Engineer: What surface of the chloroplast ATP synthase epsilon chain does this antibody Fv cover?

The target sequence: MTLNLRVMAPNRIVWNSEVEEIVLSTNSGQIGVLPNHAPLLTALDIGIIKIRLNGEWSTMALMGGFAMIDNNGMTILVNEAEKATEINPQEARENYKMAQKDLAKAEGGKQKIEANLAFKRAKARLEAIDVISFPVSN

The starting binder: VH: QVQLVQSGAEVKKPGASVKVSCKASGYTFAIYFLHWVRQAPGQGLEWMGWILPLLRMTNYAQKVQGRVTMTADTSTSTAYMDLRSLRSDDTAVYYCARPGEDTGLGVWGQGTTVTVSS VL: DIVMTQTPLSLSVTPGQPASISCKSSQSLLYYGSVKSLYWYLQKPGQPPQLLIYEASKRASGVPDRFSGSGSGTDFTLKISRVEAEDVGIYYCMQAKDGKFTFGQGTKVEIK

Co-folded model of the target and the binder:
């Protein structure tokens, strides 16, 4: 039994296939989506999505958006998403460290809000590669 | 089988408005971003904005902000671009486009020529 | 908005010779360490644009290997190793960072 998953951005189709299972990670927790899930329309925070296809898990980082679930279909609308396989692991680790430092230095309102968003995005990208990569000692 | 079919050519006076339609078929219209891009005679491509029909969410290029309205009718799978207060430099071919199979704008309408002349 | 600047705006090439087109962005197109949003299009006369290169350096399906893209950050290049008659048209770079799109001015490529 499968779901039709589409993940769409203004510039590309990020994912378009039938899948077996979807796990969304949001700020309020994880939502598992299987075939015949009740209808849902929700905003998505910055986070990851896990997708099971042919018995194997794939992961994407999502930079916020909307999810709509209807019948056996799920549509995710984002400005940006990256498959874990598209993310350079070393760059993601360095980007995370830099975003963490920038957040620590941020002073006041707007700068701190922007630094926190950058940190959340960097963290999501790092989490995406950690889920699908075999662990390696650094 | 994915198609975007646009309305016919228009001739307008300065100060008038034009509304160009783009009828989609062969895909789920409501959930795909639809873009408008124009090209003045002998000039380059200019992105005007996009609409996400499901949420009627729009994003406009700064140059046309305030004069453009993009709308969509999901019951007919048709998007519309309304450009107001027309000027002679709005003379262009207007395209609708959506993301293709790989990435970027890969499915284009045939274009609609809009001529603004006194 | 991000401004994309192409040079040259016009190029006359002897058949079989190489051509090179530069595209510069007003802001870095590195998004979390990679370039995801830099494209090259060819528009032949009377046709809508067609995709040649995505992600700065990846050829779209069906595009001959004489076309190559390179660059990072703000500086990008499209190269045609040997220009053929069918390569005539206007070449555009395009950026799509953060959900807004901008085209370069276009480079008209003609055969001498």
């Amino acid at each position: 039994m499968t779901l039709n998953l589409r993940v769409m951005a203004p510039n590309r189709i990020v994912w378009n296939s039938e899948v077996e299972e979807i796990v969304l990670s949001t700020n309020s927790g994880q939502i598992g989506v299987l075939p015949n899930h009740a209808p849902l329309l929700t905003a998505l925070d910055i986070g990851i999505i896990k997708i099971r296809l042919n018995g194997e898990w794939s992961t994407m980082a999502l930079m916020g958006g909307f999810a709509m679930i209807d019948n056996n279909g799920m549509t995710i609308l984002v400005n940006e998403a990256e498959k874990a396989t598209e993310i350079n692991p070393q760059e993601a680790r360095e980007n995370y460290k830099m975003a963490q430092k920038d957040l620590a230095k941020a002073e006041g309102g707007k700068q701190k809000i922007e630094a926190n968003l950058a940190f959340k995005r960097a963290k999501a990208r790092l989490e995406a590669i950690d889920v699908i990569s075999f662990p390696v000692s650094n | 089988q994915v198609q975007l079919v646009q309305s016919g050519a228009e001739v307008k006076k300065p100060g008038a408005s034009v509304k160009v339609s783009c009828k989609a078929s062969g895909y789920t219209f409501a959930i795909y971003f639809l873009h408008w891009v124009r090209q003045a005679p002998g000039q380059g491509l200019e992105w005007m904005g996009w609409i996400l029909p499901l949420l009627r969410m729009t994003n406009y290029a700064q140059k046309v902000q305030g004069r453009v309205t993009m709308t969509a009718d999901t019951s007919t799978s048709t998007a519309y671009m309304d450009l107001r207060s027309l000027r002679s430099d709005d003379t262009a071919v207007y395209y609708c486009a959506r993301p293709g199979e790989d990435t970027g704008l890969g499915v284009w309408g045939q274009g609609t020529t809009v001529t603004v002349s006194s | 908005d991000i401004v994309m600047t192409q040079t040259p705006l016009s190029l006359s090439v002897t058949p079989g010779q190489p051509a090179s087109i530069s595209c510069k962005s007003s802001q870095s197109l590195l998004y979390y360490g990679s370039v995801k949003s830099l494209y090259w299009y060819l528009q032949k006369p009377g046709q809508p644009p067609q995709l040649l290169i995505y992600e700065a350096s990846k050829r779209a399906s069906g595009v001959p290997d004489r076309f190559s893209g390179s660059g990072s950050g703000t500086d990008f290049t499209l190269k045609i190793s040997r220009v053929e008659a069918e390569d005539v048209g206007i070449y555009y770079c395009m950026q799509a960072k953060d959900g807004k799109f901008t085209f370069g001015q276009g480079t008209k490529v003609e055969i001498k």

Analyst: It covers a largely hydrophobic set of strands, the loop holding Pro10 and Asn11, and a charged flank extending onto helices. Binder residues carry HC or LC, for heavy or light chain, and are numbered sequentially along each; unprefixed residues are the target's. All structures and binding outcomes here are computed, not measured.

Engineer: LC Tyr32 rests against Arg121 and Arg125, and LC Ala96 against Asn11. How would you describe the impact of LC Y32M with LC A96R?

Analyst: Negligible, the predictions say, so the start remains our reference, the best design so far. LC Met32 touches Asn95, Arg121 and Ala122, its backbone hydrogen-bonding to Asn95. LC Arg96 still meets Asn11 and bonds to the Asn79 backbone. New hydrogen bonds need not bring a net gain.

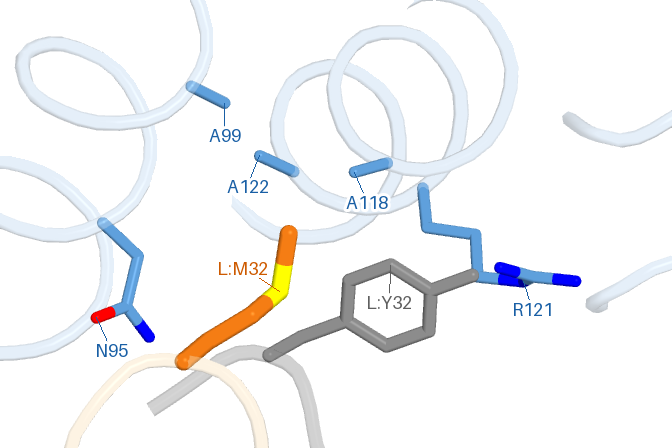
LC Y32M, with the old side chain in gray laid onto the new pose, the new one in orange, and target residues including Asn95, Arg121 and Ala122 in blue. In every panel, a dashed line is a polar contact in that particular model; the discussion ignores those that don't recur across predictions.

Engineer: LC Gly99 only grazes Pro10. Imagine a variant differing only by LC G99M. How would its affinity compare?

Analyst: Predicted affinity is roughly unchanged, and the reference stays. The methionine reaches Pro10, Leu77, Val78 and Asn79, but HC Tyr32 loses Met8 and LC Tyr32 loses Arg121, so gains and losses may cancel.

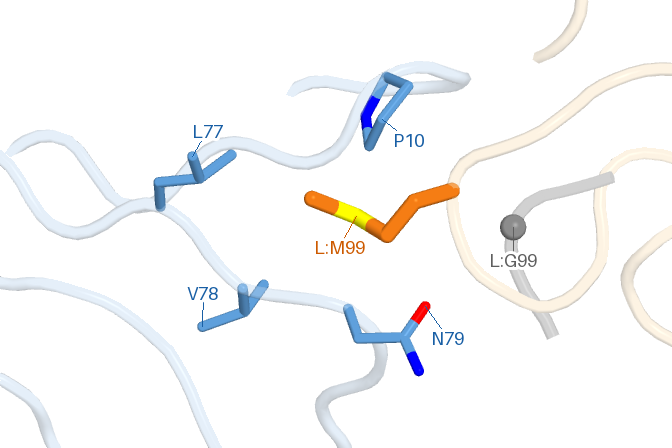
LC G99M beside Pro10, Leu77, Val78 and Asn79.

Engineer: HC Phe33 lies against Ala9 and Pro10, and HC Leu52 against Leu77. I need a binder at least as good as the reference. Does HC F33D with HC L52I clear that bar?

Analyst: No, it is predicted to fall far short. The variant cannot be placed reliably, so its contacts are unknown. Burying a charge against nonpolar residues is plausibly costly, though this pair cannot assign blame.

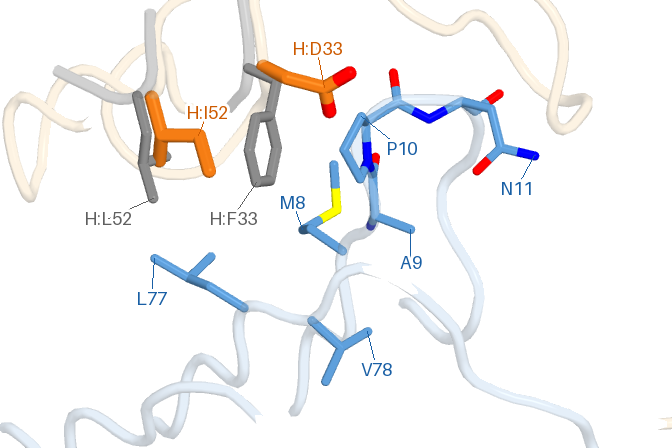
HC F33D and HC L52I laid onto the earlier pose, near Ala9, Pro10 and Leu77.

Engineer: If the binder carried HC F33G alone, removing that ring from Ala9 and Pro10, would binding get stronger?

Analyst: No, it is expected to weaken. Glycine scarcely reaches Pro10, and LC Tyr32 also loses Arg121. The ring probably provides nonpolar cover that glycine cannot.

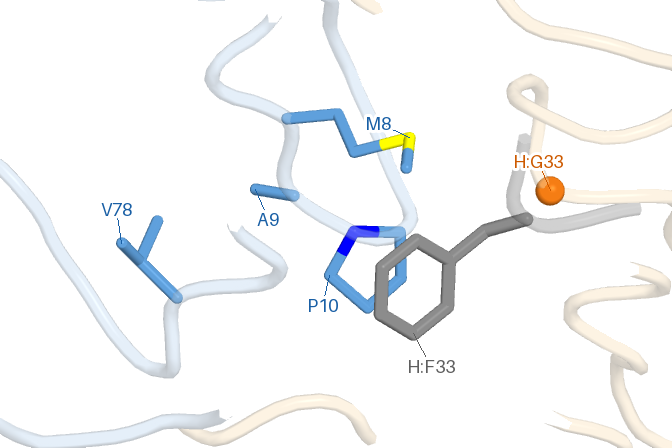
HC F33G with Met8, Ala9, Pro10 and Val78.

Engineer: HC Gly104 shares a backbone hydrogen bond with Asn11, while LC Gly99 brushes Pro10. True or false: HC G104R with LC G99Y strengthens binding.

Analyst: False; modelled binding gets far weaker. HC Arg104 only skims Asn11 and Arg12, and both it and HC Thr103 lack the earlier bonds to the Asn11 backbone. LC Tyr99 meets Asn79. Since that LC position tolerates methionine, crowding by arginine is the likelier culprit, but neither replacement is isolated.

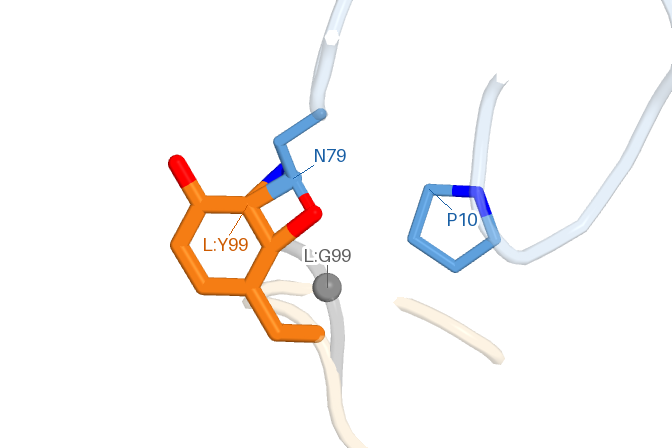
LC G99Y near Pro10 and Asn79.

Engineer: LC Lys36 has marginal contact with Asn11, Glu82 and Glu86, and LC Ser37 has no consistent partner. Describe how the variant with LC K36N and LC S37V binds.

Analyst: It is predicted to bind more tightly and becomes the reference, carrying both replacements forward. Neither new residue holds a target contact. Elsewhere, LC Ser34 gains a hydrogen bond to Arg125 and HC Thr103 stops leaning on Arg12. The effect may be indirect, through the shape of the first LC binding loop, and neither replacement can take sole credit.

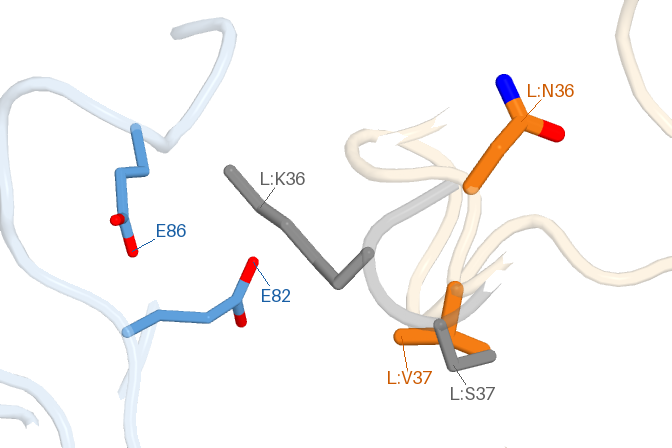
LC K36N and LC S37V with Glu82 and Glu86.

Engineer: HC Phe33 now covers Met8, Ala9 and Pro10. What impact does HC F33Y have?

Analyst: Most likely negligible, by the predictions, so phenylalanine stays. Tyrosine keeps those contacts and hydrogen-bonds to the Val78 backbone, while LC Ser34 trades Arg125 for the Glu86 backbone. The shared aromatic ring seems to be what counts.

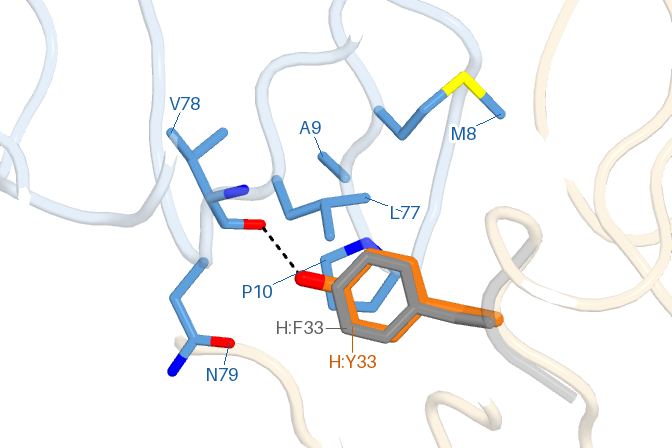
HC F33Y beside Met8, Ala9, Pro10 and Val78.

Engineer: Imagine changing only HC Leu52, which sits against Leu77. How would affinity compare with HC L52I?

Analyst: Computed affinity is higher, and this becomes the reference. Isoleucine touches the same Leu77, so the contacts don't explain the gain; branching nearer the backbone might fit better. This also points to HC F33D as the trouble in the earlier pair.

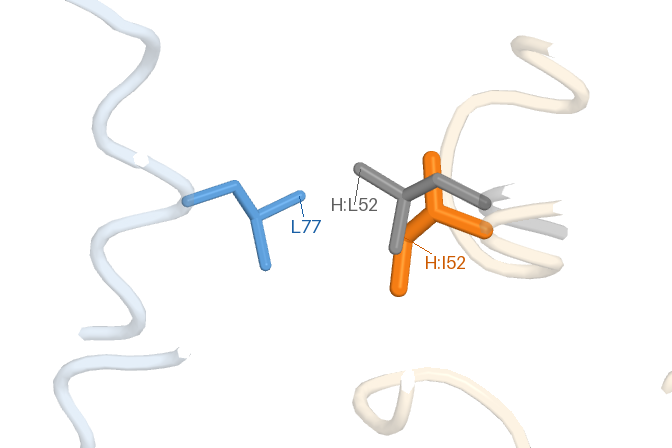
HC L52I next to Leu77.

Engineer: HC His35 touches Pro10 and hydrogen-bonds to its backbone, alongside HC Phe33 on Met8, Ala9 and Pro10. Does HC F33M with HC H35F at least match the reference?

Analyst: No, predicted binding is far poorer, and no trustworthy pose emerges. Phenylalanine cannot make histidine's hydrogen bond, and methionine lacks a flat ring. Either loss, or both, could be responsible.

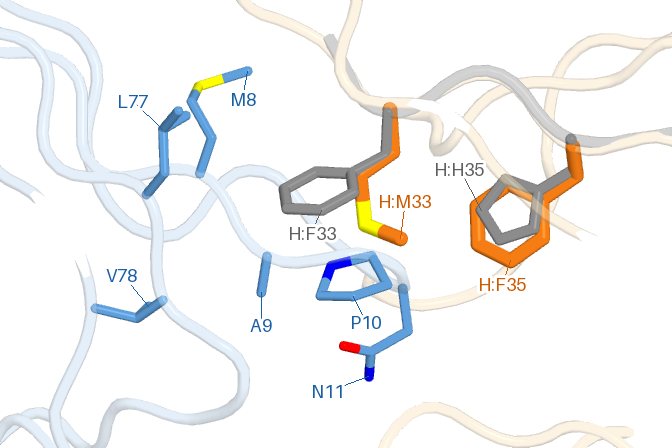
HC F33M and HC H35F laid onto the earlier pose, near Met8, Ala9, Pro10 and Asn11.

Engineer: HC Ile52 contacts Leu77. If the binder carried HC I52V, would binding get stronger?

Analyst: No, it is expected to stay about the same, and isoleucine remains. Valine still reaches Leu77. Both branch at the beta carbon, unlike leucine, suggesting that shape matters more than size here.

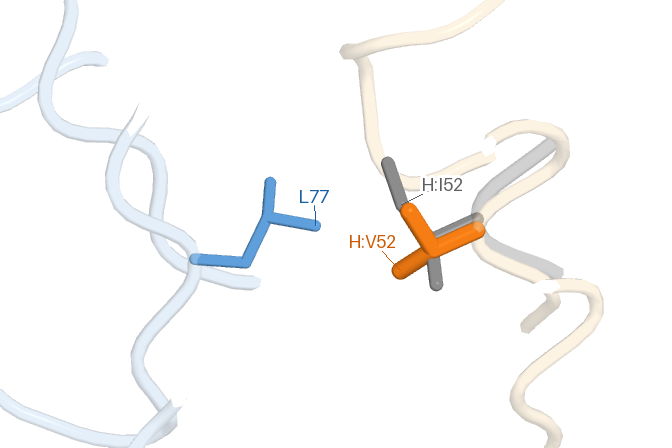
HC I52V next to Leu77.

Engineer: HC Gly100, in the third HC binding loop, lightly brushes Ile13. True or false: HC G100I strengthens binding.

Analyst: False; it is modelled as much weaker. HC Ile100 and HC Asp102 form backbone bonds with Ile13, and LC Glu55 gains a salt bridge to Arg12. But HC Pro99 and HC Thr103 lose their hold on Asn11. The added bulk probably rearranges the loop, at a cost the new bonds cannot repay.

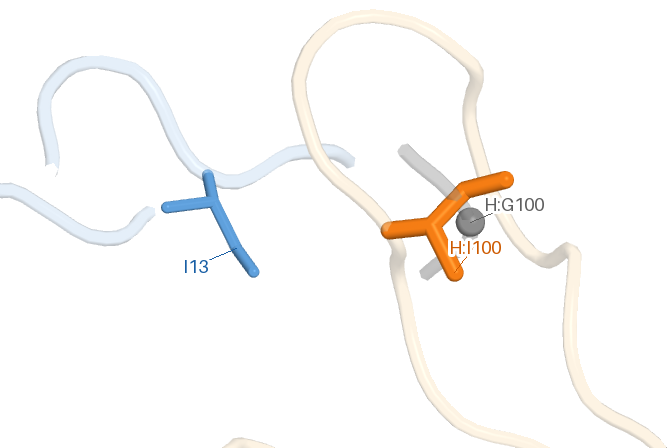
HC G100I beside Ile13.

Engineer: LC Asn36 has no lasting contact with the target. Describe how the LC N36R variant compares with the reference.

Analyst: It binds more tightly in the predictions and becomes the reference. Arginine forms a salt bridge with Glu82, which plausibly outweighs repulsion from nearby Arg12. The original lysine hardly engages Glu82, so arginine's reach and forked tip may matter beyond charge. LC Tyr32 also leaves Met63 and Arg121 for Asn95.

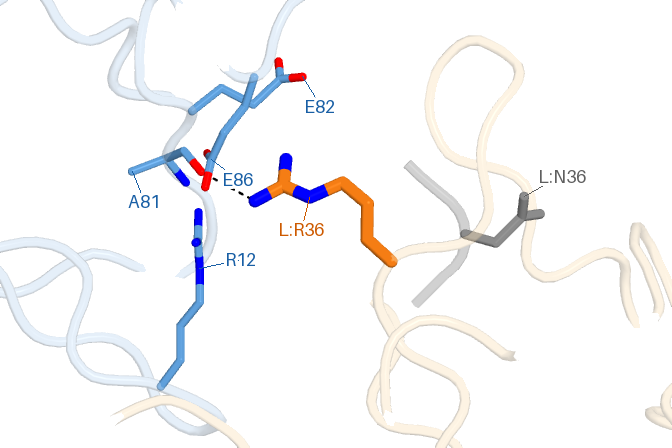
LC N36R with Arg12, Ala81, Glu82 and Glu86.

Engineer: HC Met57 leans on Phe66. How would you describe the impact of HC M57L?

Analyst: The computed effect is negligible, so methionine stays. Leucine only just reaches Phe66, suggesting that this contact contributes little, perhaps because HC Leu55 also covers that ring.

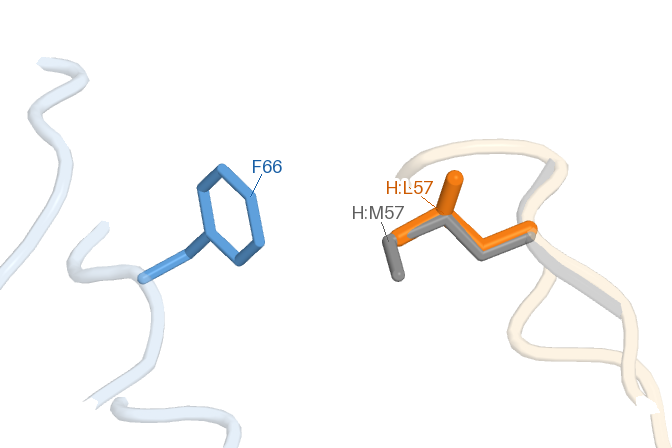
HC M57L beside Phe66.

Engineer: LC Phe101 sits against Pro10 and Asn11. Imagine LC F101M as the only difference. How would affinity compare?

Analyst: Predicted affinity is comparable, and phenylalanine is retained. Methionine keeps Asn11 but loses Pro10, while LC Ala96 picks up Asn11, possibly compensating.

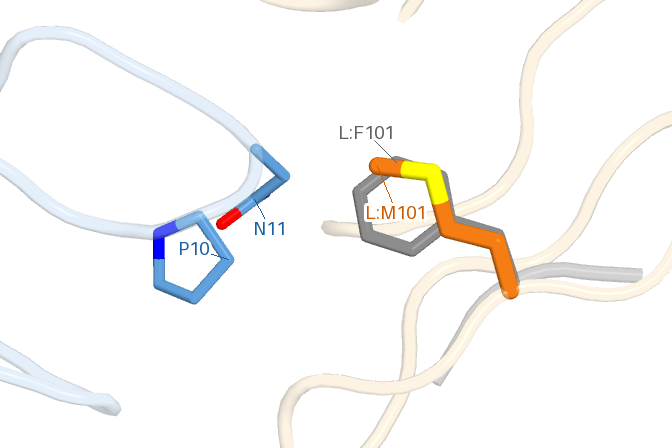
LC F101M with Pro10 and Asn11.

Engineer: LC Arg36 pairs with Glu82, close to Arg12. I need something at least as good as the reference. Does LC R36F qualify?

Analyst: No, it is predicted to fall short. Phenylalanine finds no stable partner, LC Tyr32 loses Asn95, and LC Glu55 sits near the like-charged Glu86. Losing the salt bridge is the simplest likely cause.

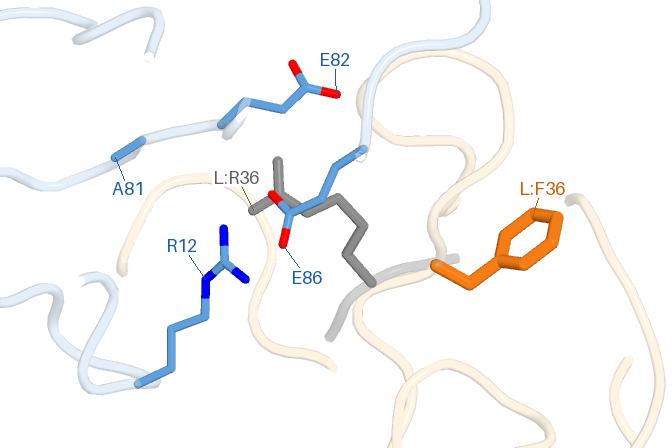
LC R36F with Arg12, Ala81, Glu82 and Glu86.

Engineer: Which design comes out best overall?

Analyst: The one carrying HC L52I, LC K36R and LC S37V relative to the start. Its predicted binding is far better than the starting binder's, and its interface is modelled with confidence.

Its sequence: VH: QVQLVQSGAEVKKPGASVKVSCKASGYTFAIYFLHWVRQAPGQGLEWMGWIIPLLRMTNYAQKVQGRVTMTADTSTSTAYMDLRSLRSDDTAVYYCARPGEDTGLGVWGQGTTVTVSS VL: DIVMTQTPLSLSVTPGQPASISCKSSQSLLYYGSVRVLYWYLQKPGQPPQLLIYEASKRASGVPDRFSGSGSGTDFTLKISRVEAEDVGIYYCMQAKDGKFTFGQGTKVEIK

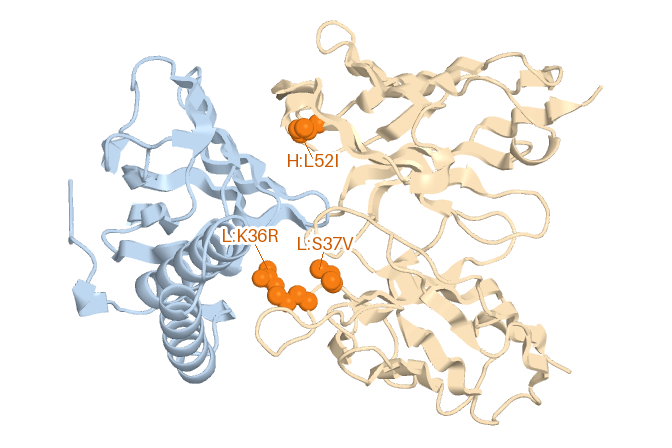
The whole final complex, with the target in pale blue, the binder in pale orange and the side chains that differ from the start as orange spheres.

Engineer: So what does this target want from a binder?

Analyst: The predictions favor a close grip on Pro10 and Asn11. Around Pro10, that means an aromatic ring at HC 33, either phenylalanine or tyrosine, alongside HC Trp50 and the hydrogen-bonding HC His35. Asn11 is held by HC Pro99, HC Thr103, the HC Gly104 backbone and LC Tyr39.

On the hydrophobic strands, they favor isoleucine or valine at HC 52 against Leu77, with HC Leu54 and HC Leu55 covering Met68 and Phe66. On the charged flank, they favor arginine at LC 36 facing Glu82. LC Val37 accompanies it, though its own contribution is unknown. HC 57, LC 99 and LC 101 each tolerate a nonpolar alternative.

They argue against stripping the ring from HC 33 or putting an acid there, and against phenylalanine at LC 36. Bulk at HC Gly100 is disfavored too, and paired replacements suggest similar caution at HC Gly104 and HC His35. Extra contacts appear to be a poor trade whenever they loosen the hold on Asn11.